# Fitting a helical minibinder to PSPTO_4127

This site on the UPF0225 protein PSPTO_4127, from Pseudomonas syringae pv. tomato, poses a mixed chemical problem. Leucines from helices and loops share the surface with a histidine, an aspartate, a glutamine and exposed backbone. A binder has to cover the greasy parts while compensating any polar group it takes away from water.

The target sequence is: MSSAICPCGSGDLLLACCGHYHAGQPAPCAEKLMRSRYSAYVLGLTDYLVQTTLPVQQAALDREAIAQWSAQSTWLGLEVESAEVLGGKPEHAFVTFTARWHDGNGEHSHKERSSFVQNQGHWYFIDSTVPLKAGRNDGCPCGSEQKFKKCCSAYVI

The starting minibinder, 80 residues long, is: NRRLERIFARGDREADRFLAAPSERSARRAIRKLDRLHRRAERVEREEPESSREAINTRNAAMVYMYFAREYLKEVAAAQ

Computed backbone of the complex, before any changes:
């Protein structure tokens, strides 16, 4: 309680910050989801990382690789540079952040601009390493009922 | 799911006991109890797969509480 500041760098206690989302409360915005995913790496919450990734991508995730990276790293911090909410239906957002960690090969720093989409009250991370297989005029794999070309295709790199 | 609700509630009580009287002994006890509850939630998930989301939430809550107790132990060790 008193000693466990949230690893996400918010300055709040974990139980008053990311812990709520880990226990099942939907994150209210992409930035808070991203912070909660960083904290999940620190705590080893692999199922949380899978469940907060865009549902259609979840089966393709390498759960073992995620768990290994989480467990083998000493997490050094997170800095969120910006969060950009991109209106529309469904809502999309970008969060730009830098994560730092140490492993057997030294210190690492990774800056990323990650994409997120909200569907039915839940924000999801869109994993750019897992291709979304849909034709341009197909329904978007995110479940939005929008054509792919007018939905997630614009936000995956 | 009544089984997961009981596990979740028990996890909260175990965490509350540790937080009310933090010590090396109470932290280690909390970790053991919460780990057992985590395993019970895993069993419920296997037996009742329709409750998978609730089971994951329950296991995550236990892991968050165990993290608190582990961080306390690290602080105690560093002070020695």
């Amino acid at each position: 309680m008193s000693s466990a500041i949230c690893p996400c760098g918010s300055g709040d206690l974990l139980l008053a910050c990311c812990g709520h989302y880990h226990a099942g409360q939907p994150a209210p915005c992409a930035e808070k989801l991203m912070r909660s995913r960083y904290s999940a790496y620190v705590l080893g919450l692999t199922d949380y990382l899978v469940q907060t990734t865009l549902p259609v991508q979840q089966a393709a995730l390498d759960r073992e690789a995620i768990a290994q990276w989480s467990a083998q790293s000493t997490w050094l911090g997170l800095e969120v540079e910006s969060a950009e909410v991109l209106g529309g239906k469904p809502e999309h957002a970008f969060v730009t952040f830098t994560a730092r960690w140490h492993d057997g090969n030294g210190e690492h720093s990774h800056k990323e601009r990650s994409s997120f989409v909200q569907n039915q009250g839940h924000w999801y991370f869109i994993d750019s390493t897992v291709p979304l297989k849909a034709g341009r005029n197909d329904g978007c794999p995110c479940g939005s009922e929008q054509k792919f070309k007018k939905c997630c295709s614009a936000y995956v790199i | 799911n009544r089984r997961l609700e009981r596990i979740f509630a028990r996890g909260d009580r175990e965490a509350d006991r540790f937080l009310a009287a933090p010590s090396e002994r109470s932290a280690r006890r909390a970790i053991r109890k919460l780990d057992r509850l985590h395993r019970r939630a895993e069993r419920v998930e296997r037996e009742e797969p329709e409750s998978s989301r609730e089971a994951i939430n329950t296991r995550n809550a236990a892991m968050v509480y165990m993290y608190f107790a582990r961080e306390y132990l690290k602080e105690v060790a560093a002070a020695q």

The binder works mainly through helix 3. Its M63, V64, Y65, Y67 and F68 cover the target's L14, L15, L43 and L45, while R53, R59 and N60 meet the target's Q51, D47 and H22, respectively.

All structures and outcomes here come from prediction, and no binding has been measured. Each mutant is made from and compared with the template, meaning the best design so far.

## 1. L19Y and R59H

Together, L19Y and R59H are predicted to diminish binding greatly. In the template, L19 on helix 1 touches the target's M1, and R59 forms a salt bridge with the target's D47. The mutant cannot be placed reliably on the target. A shorter, mostly neutral histidine would be a poor partner for aspartate, but either edit could be responsible.

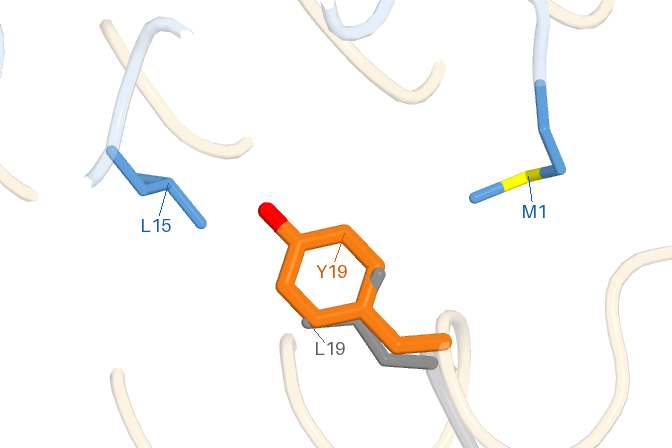
L19Y is shown near target M1 and L15, with the old side chain gray, the new one orange and target residues blue. In every panel, a dashed line is a polar contact in that particular model; a bond that most other predictions lack is treated as absent in the text.

## 2. R59K

R59K alone is disfavored by the calculation. Lysine keeps the salt bridge to target D47, but elsewhere binder R53 loses its hydrogen bond to target Q51, and I56 and V64 lose contact with target Q51 and H22, respectively. Binder E45, on helix 2, also comes close to the like-charged D47. These small rearrangements may account for the cost.

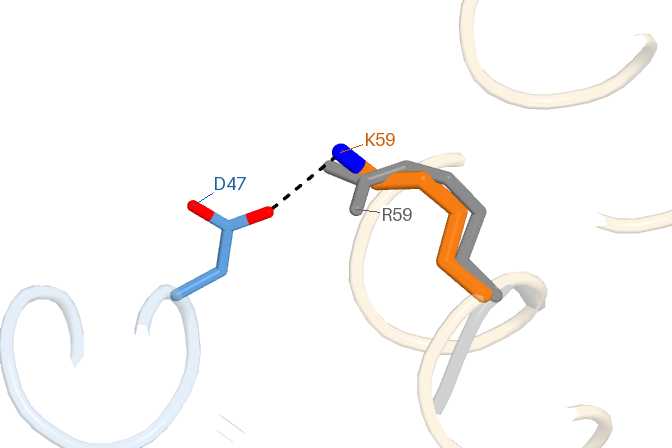
R59K is shown with target D47.

## 3. N60T

N60T is predicted to diminish binding slightly. Midway along the binding face, N60 lies against target H22 and hydrogen-bonds to its backbone. Threonine still touches H22 and adds target L45, but lacks that bond, plausibly because it is too short. New polar contacts from binder R53, including one to target Y124, may soften the loss.

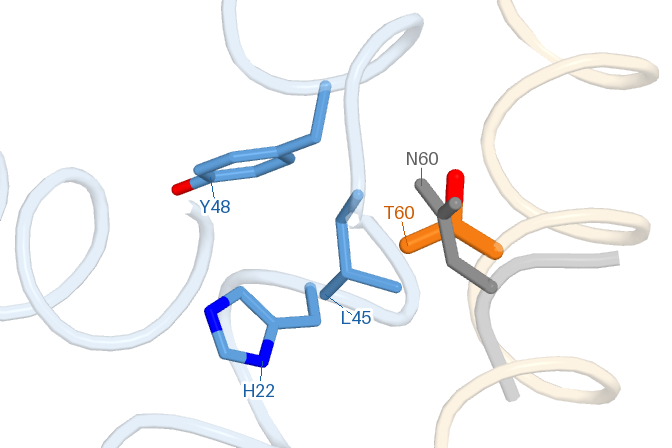
N60T is shown among target H22, L45 and Y48.

## 4. R59K and N60W

The calculation strongly disfavors R59K combined with N60W. The original residues engage target D47 and H22, whereas the mutant has no dependable docking position. Since R59K alone costs less, the tryptophan is the likely source of the extra damage, perhaps because its ring cannot fit where the small amide sits.

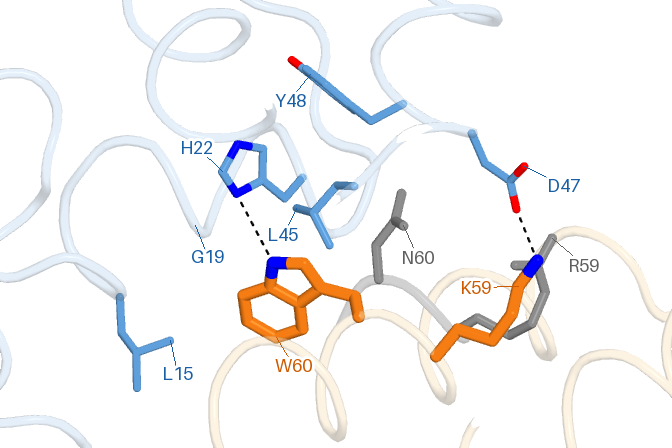
N60W and R59K are shown with target residues including H22, L45 and D47.

## 5. R53Q and R59K

Pairing R53Q with R59K is predicted to diminish binding. Q53 keeps a hydrogen bond to target Q51 but loses the arginine's packing against it, and K59 still pairs with target D47. Binder N57, V64 and Y65 also shed contacts. R59K alone fares similarly, so the glutamine offers no evident rescue.

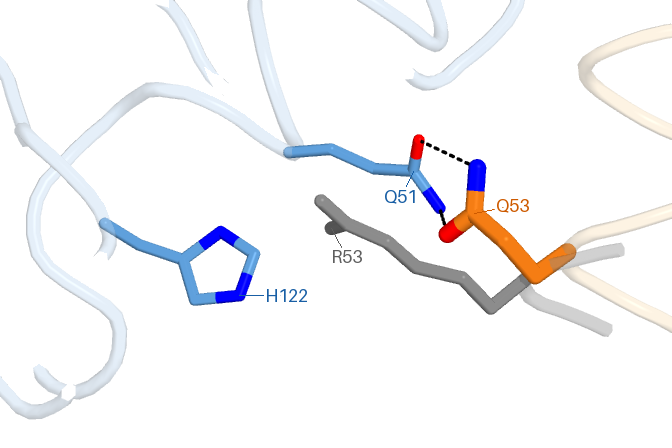
R53Q is shown beside target Q51 and H122.

## 6. F8R and R59K

F8R together with R59K is predicted to boost binding. F8, on helix 1, has no lasting contact with the target, whereas the long, flexible arginine reaches the backbone of target A23 and donates a hydrogen bond. K59 retains the salt bridge to target D47. Because R59K alone is disfavored on the same template, the gain appears to come from F8R. Both edits pass into the new template.

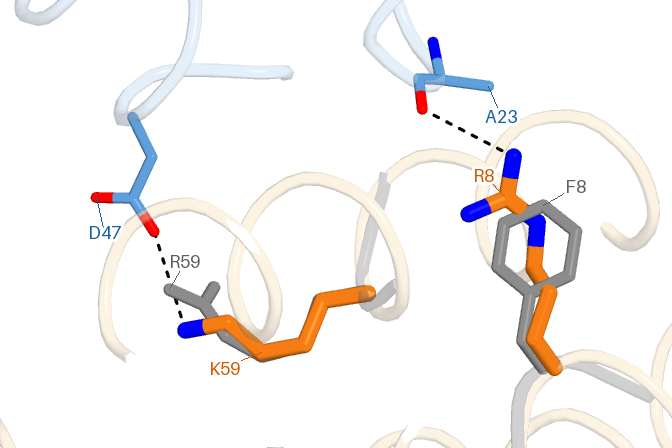
F8R and R59K are shown with target A23 and D47.

## 7. N57F and Y65L

N57F with Y65L is probably disfavored by the calculation. Both helix 3 positions keep their partners: F57 rests on target A23 and G24, and L65 on target L15. Farther along, binder E75 lets go of target S3. The contacts give no clear explanation, and the two edits cannot be separated.

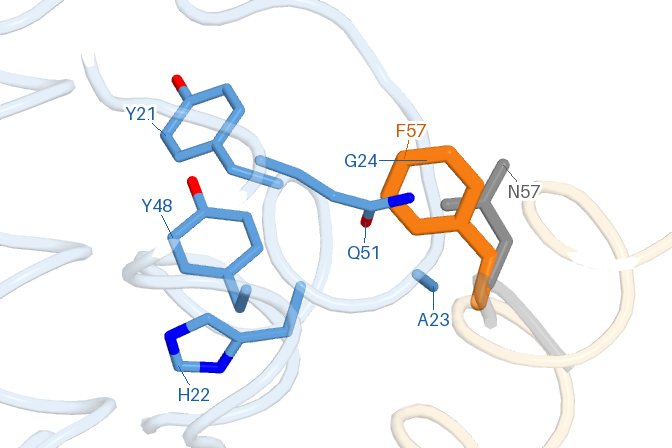
N57F is shown with target A23, G24 and their neighbors.

## 8. A61L and E75K

The calculation favors the combination of A61L and E75K. Position 61 stays at the margin of the interface, with alanine grazing target A23 and leucine just brushing target L15. Near the end of helix 3, E75 hydrogen-bonds to the backbone of target S3, while K75 finds no regular partner. Meanwhile, binder Y67 gains target A4 and F68 gains target S3. This wider aromatic coverage may help, though this mutant alone cannot say which edit matters. Both are carried forward.

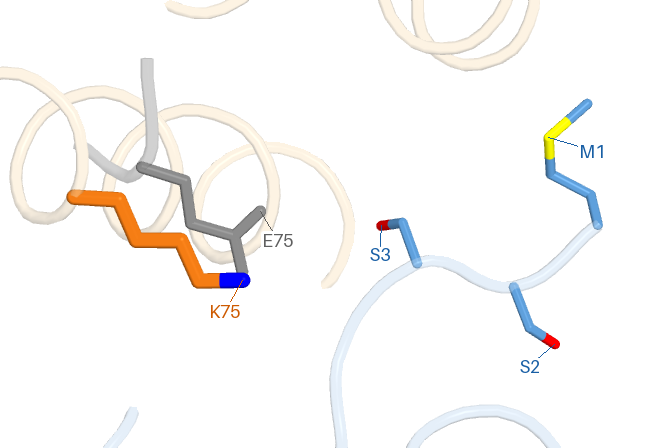
E75K is shown near target M1, S2 and S3.

## 9. V64I

V64I is predicted to give binding a slight boost. In the middle of the hydrophobic face, valine touches target L14 and L43, whereas isoleucine lies against L14 and H22. Binder N57 also gains a hydrogen bond to the backbone of target A23. One extra carbon may seat the helix a little better, and I64 joins the template.

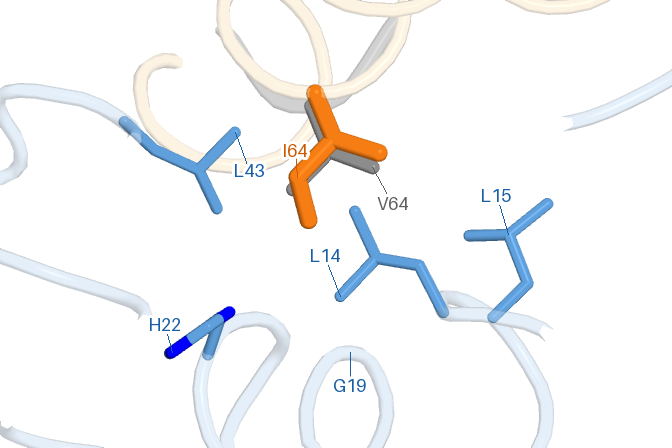
V64I is shown among target L14, L15, G19, H22 and L43.

## 10. I56H

I56H is disfavored by the calculation. Early in helix 3, isoleucine lies across target D47 and Q51. Histidine keeps those contacts and hydrogen-bonds to both residues, while binder Y67 loses target V42. The new bonds may not repay the cost of stripping water from a polar ring, so the template keeps I56.

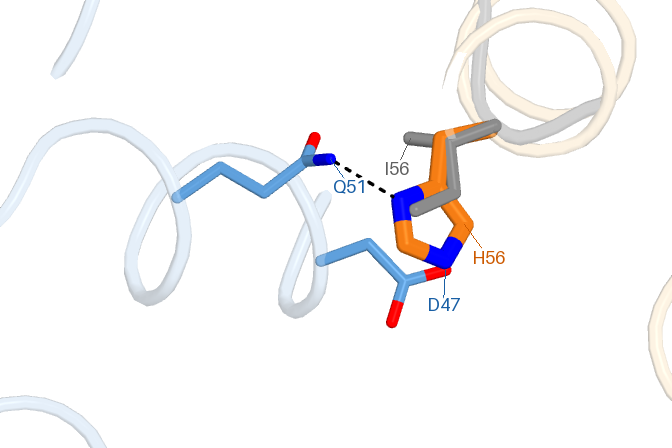
I56H is shown against target D47 and Q51.

## 11. L61A

The reversion L61A is predicted to diminish binding sharply. Leucine only skims target L15, and alanine makes no persistent contact, a difference too small to explain the result. Leucine may instead support the binder's own fold or the seating of helix 3. The result suggests that A61L contributes to the gain in mutant 8, and L61 stays.

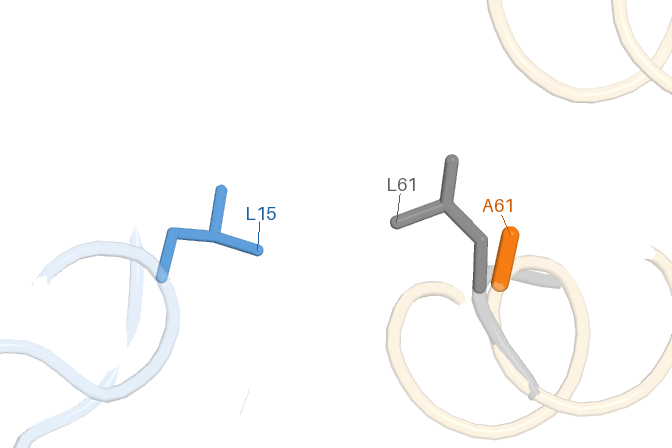
L61A is shown next to target L15.

## 12. N60L and I64F

The double edit N60L and I64F is strongly disfavored by the calculation. L60 touches target L15, H22 and L45, but its side chain cannot hydrogen-bond to the H22 backbone. F64 keeps target L14, leaves H22 and reaches A4, P7 and L43. The whole binder shifts, and its I56 comes away from target D47 and Q51. The lost polar anchor, the added bulk or both may push the helix out of place.

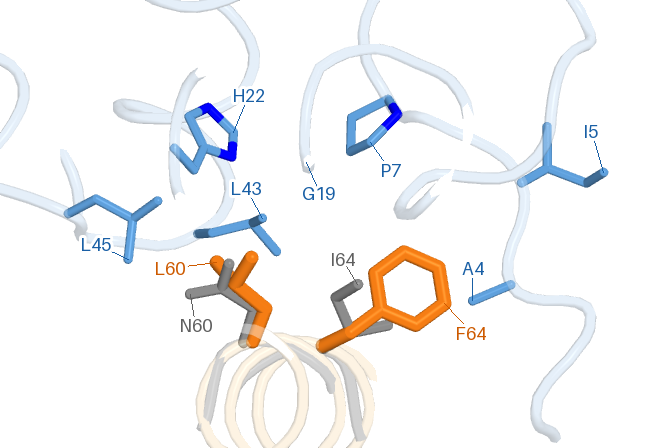
I64F and N60L are shown with target residues including A4, P7, H22 and L45, with the old binder superimposed on the new pose.

## 13. Y67R and F68V

Y67R plus F68V is predicted to diminish binding by a wide margin. In the template, Y67 covers target A4, P7, L14, V42 and L43, and F68 covers target S3, A4, L14 and L15. R67 keeps L43 and hydrogen-bonds to the V42 backbone, while V68 reaches only L15. Losing so much nonpolar coverage is the likely cause, although each edit's share is unknown.

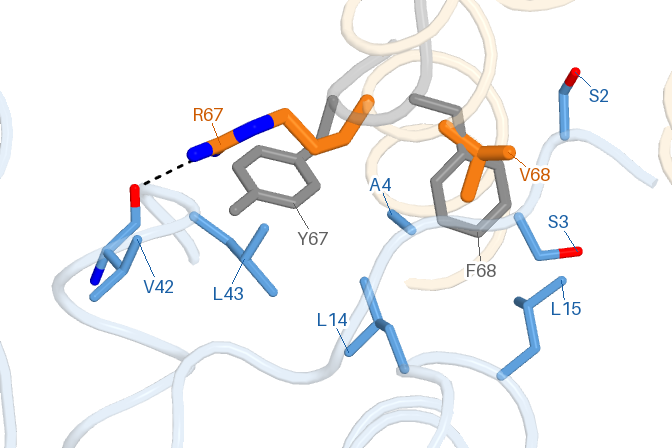
Y67R and F68V are shown with target residues including A4, L14, L15, V42 and L43.

## 14. N60W

On its own, N60W is heavily disfavored by the calculation. The template's N60 nestles against target H22 and L45 and bonds to the H22 backbone, but with tryptophan no trustworthy complex emerges. This supports the reading of mutant 4, that the position has little room for a large ring.

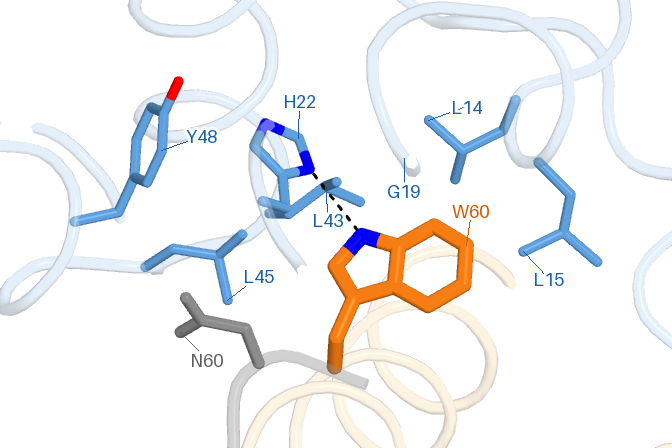
N60W is shown with target G19, H22, L45 and surrounding residues.

## The resulting design

The best design is mutant 9, which carries F8R, R59K, A61L, V64I and E75K. It is predicted to bind far better than the start, with a confidently modelled interface.

Its sequence is: NRRLERIRARGDREADRFLAAPSERSARRAIRKLDRLHRRAERVEREEPESSREAINTKNLAMIYMYFAREYLKKVAAAQ

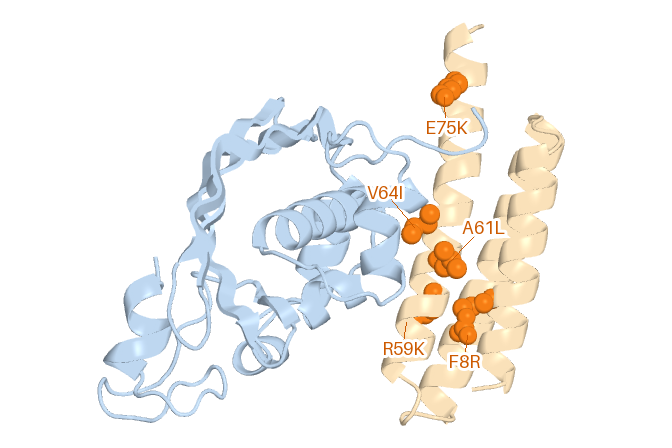
The whole complex is shown with the target pale blue, the binder pale orange and side chains that differ from the start as orange spheres.

## What this target wants from a binder

The predictions favor a helix with a closely fitted hydrophobic face and a few well-placed polar groups. Binder Y67 and F68 spread over the patch around target L14, M63 covers target G44 and L45, and isoleucine slightly outdoes valine at 64. Leucine is much preferred to alanine at 61, despite little direct contact.

At binder position 60, a small amide that reaches the target's H22 backbone does best, and N57 makes a similar bond to target A23. A positive side chain at 59 pairs with target D47, with arginine ahead in the direct comparison even though the best design carries lysine. Arginine also appears useful at 8, although its bond to target A23 is not among the final contacts.

The calculations argue against tryptophan at 60, enlarging 60 and 64 together with hydrophobic residues, and giving up both aromatic rings at 67 and 68. They also prefer isoleucine to histidine at 56, where extra hydrogen bonds come with weaker predicted binding.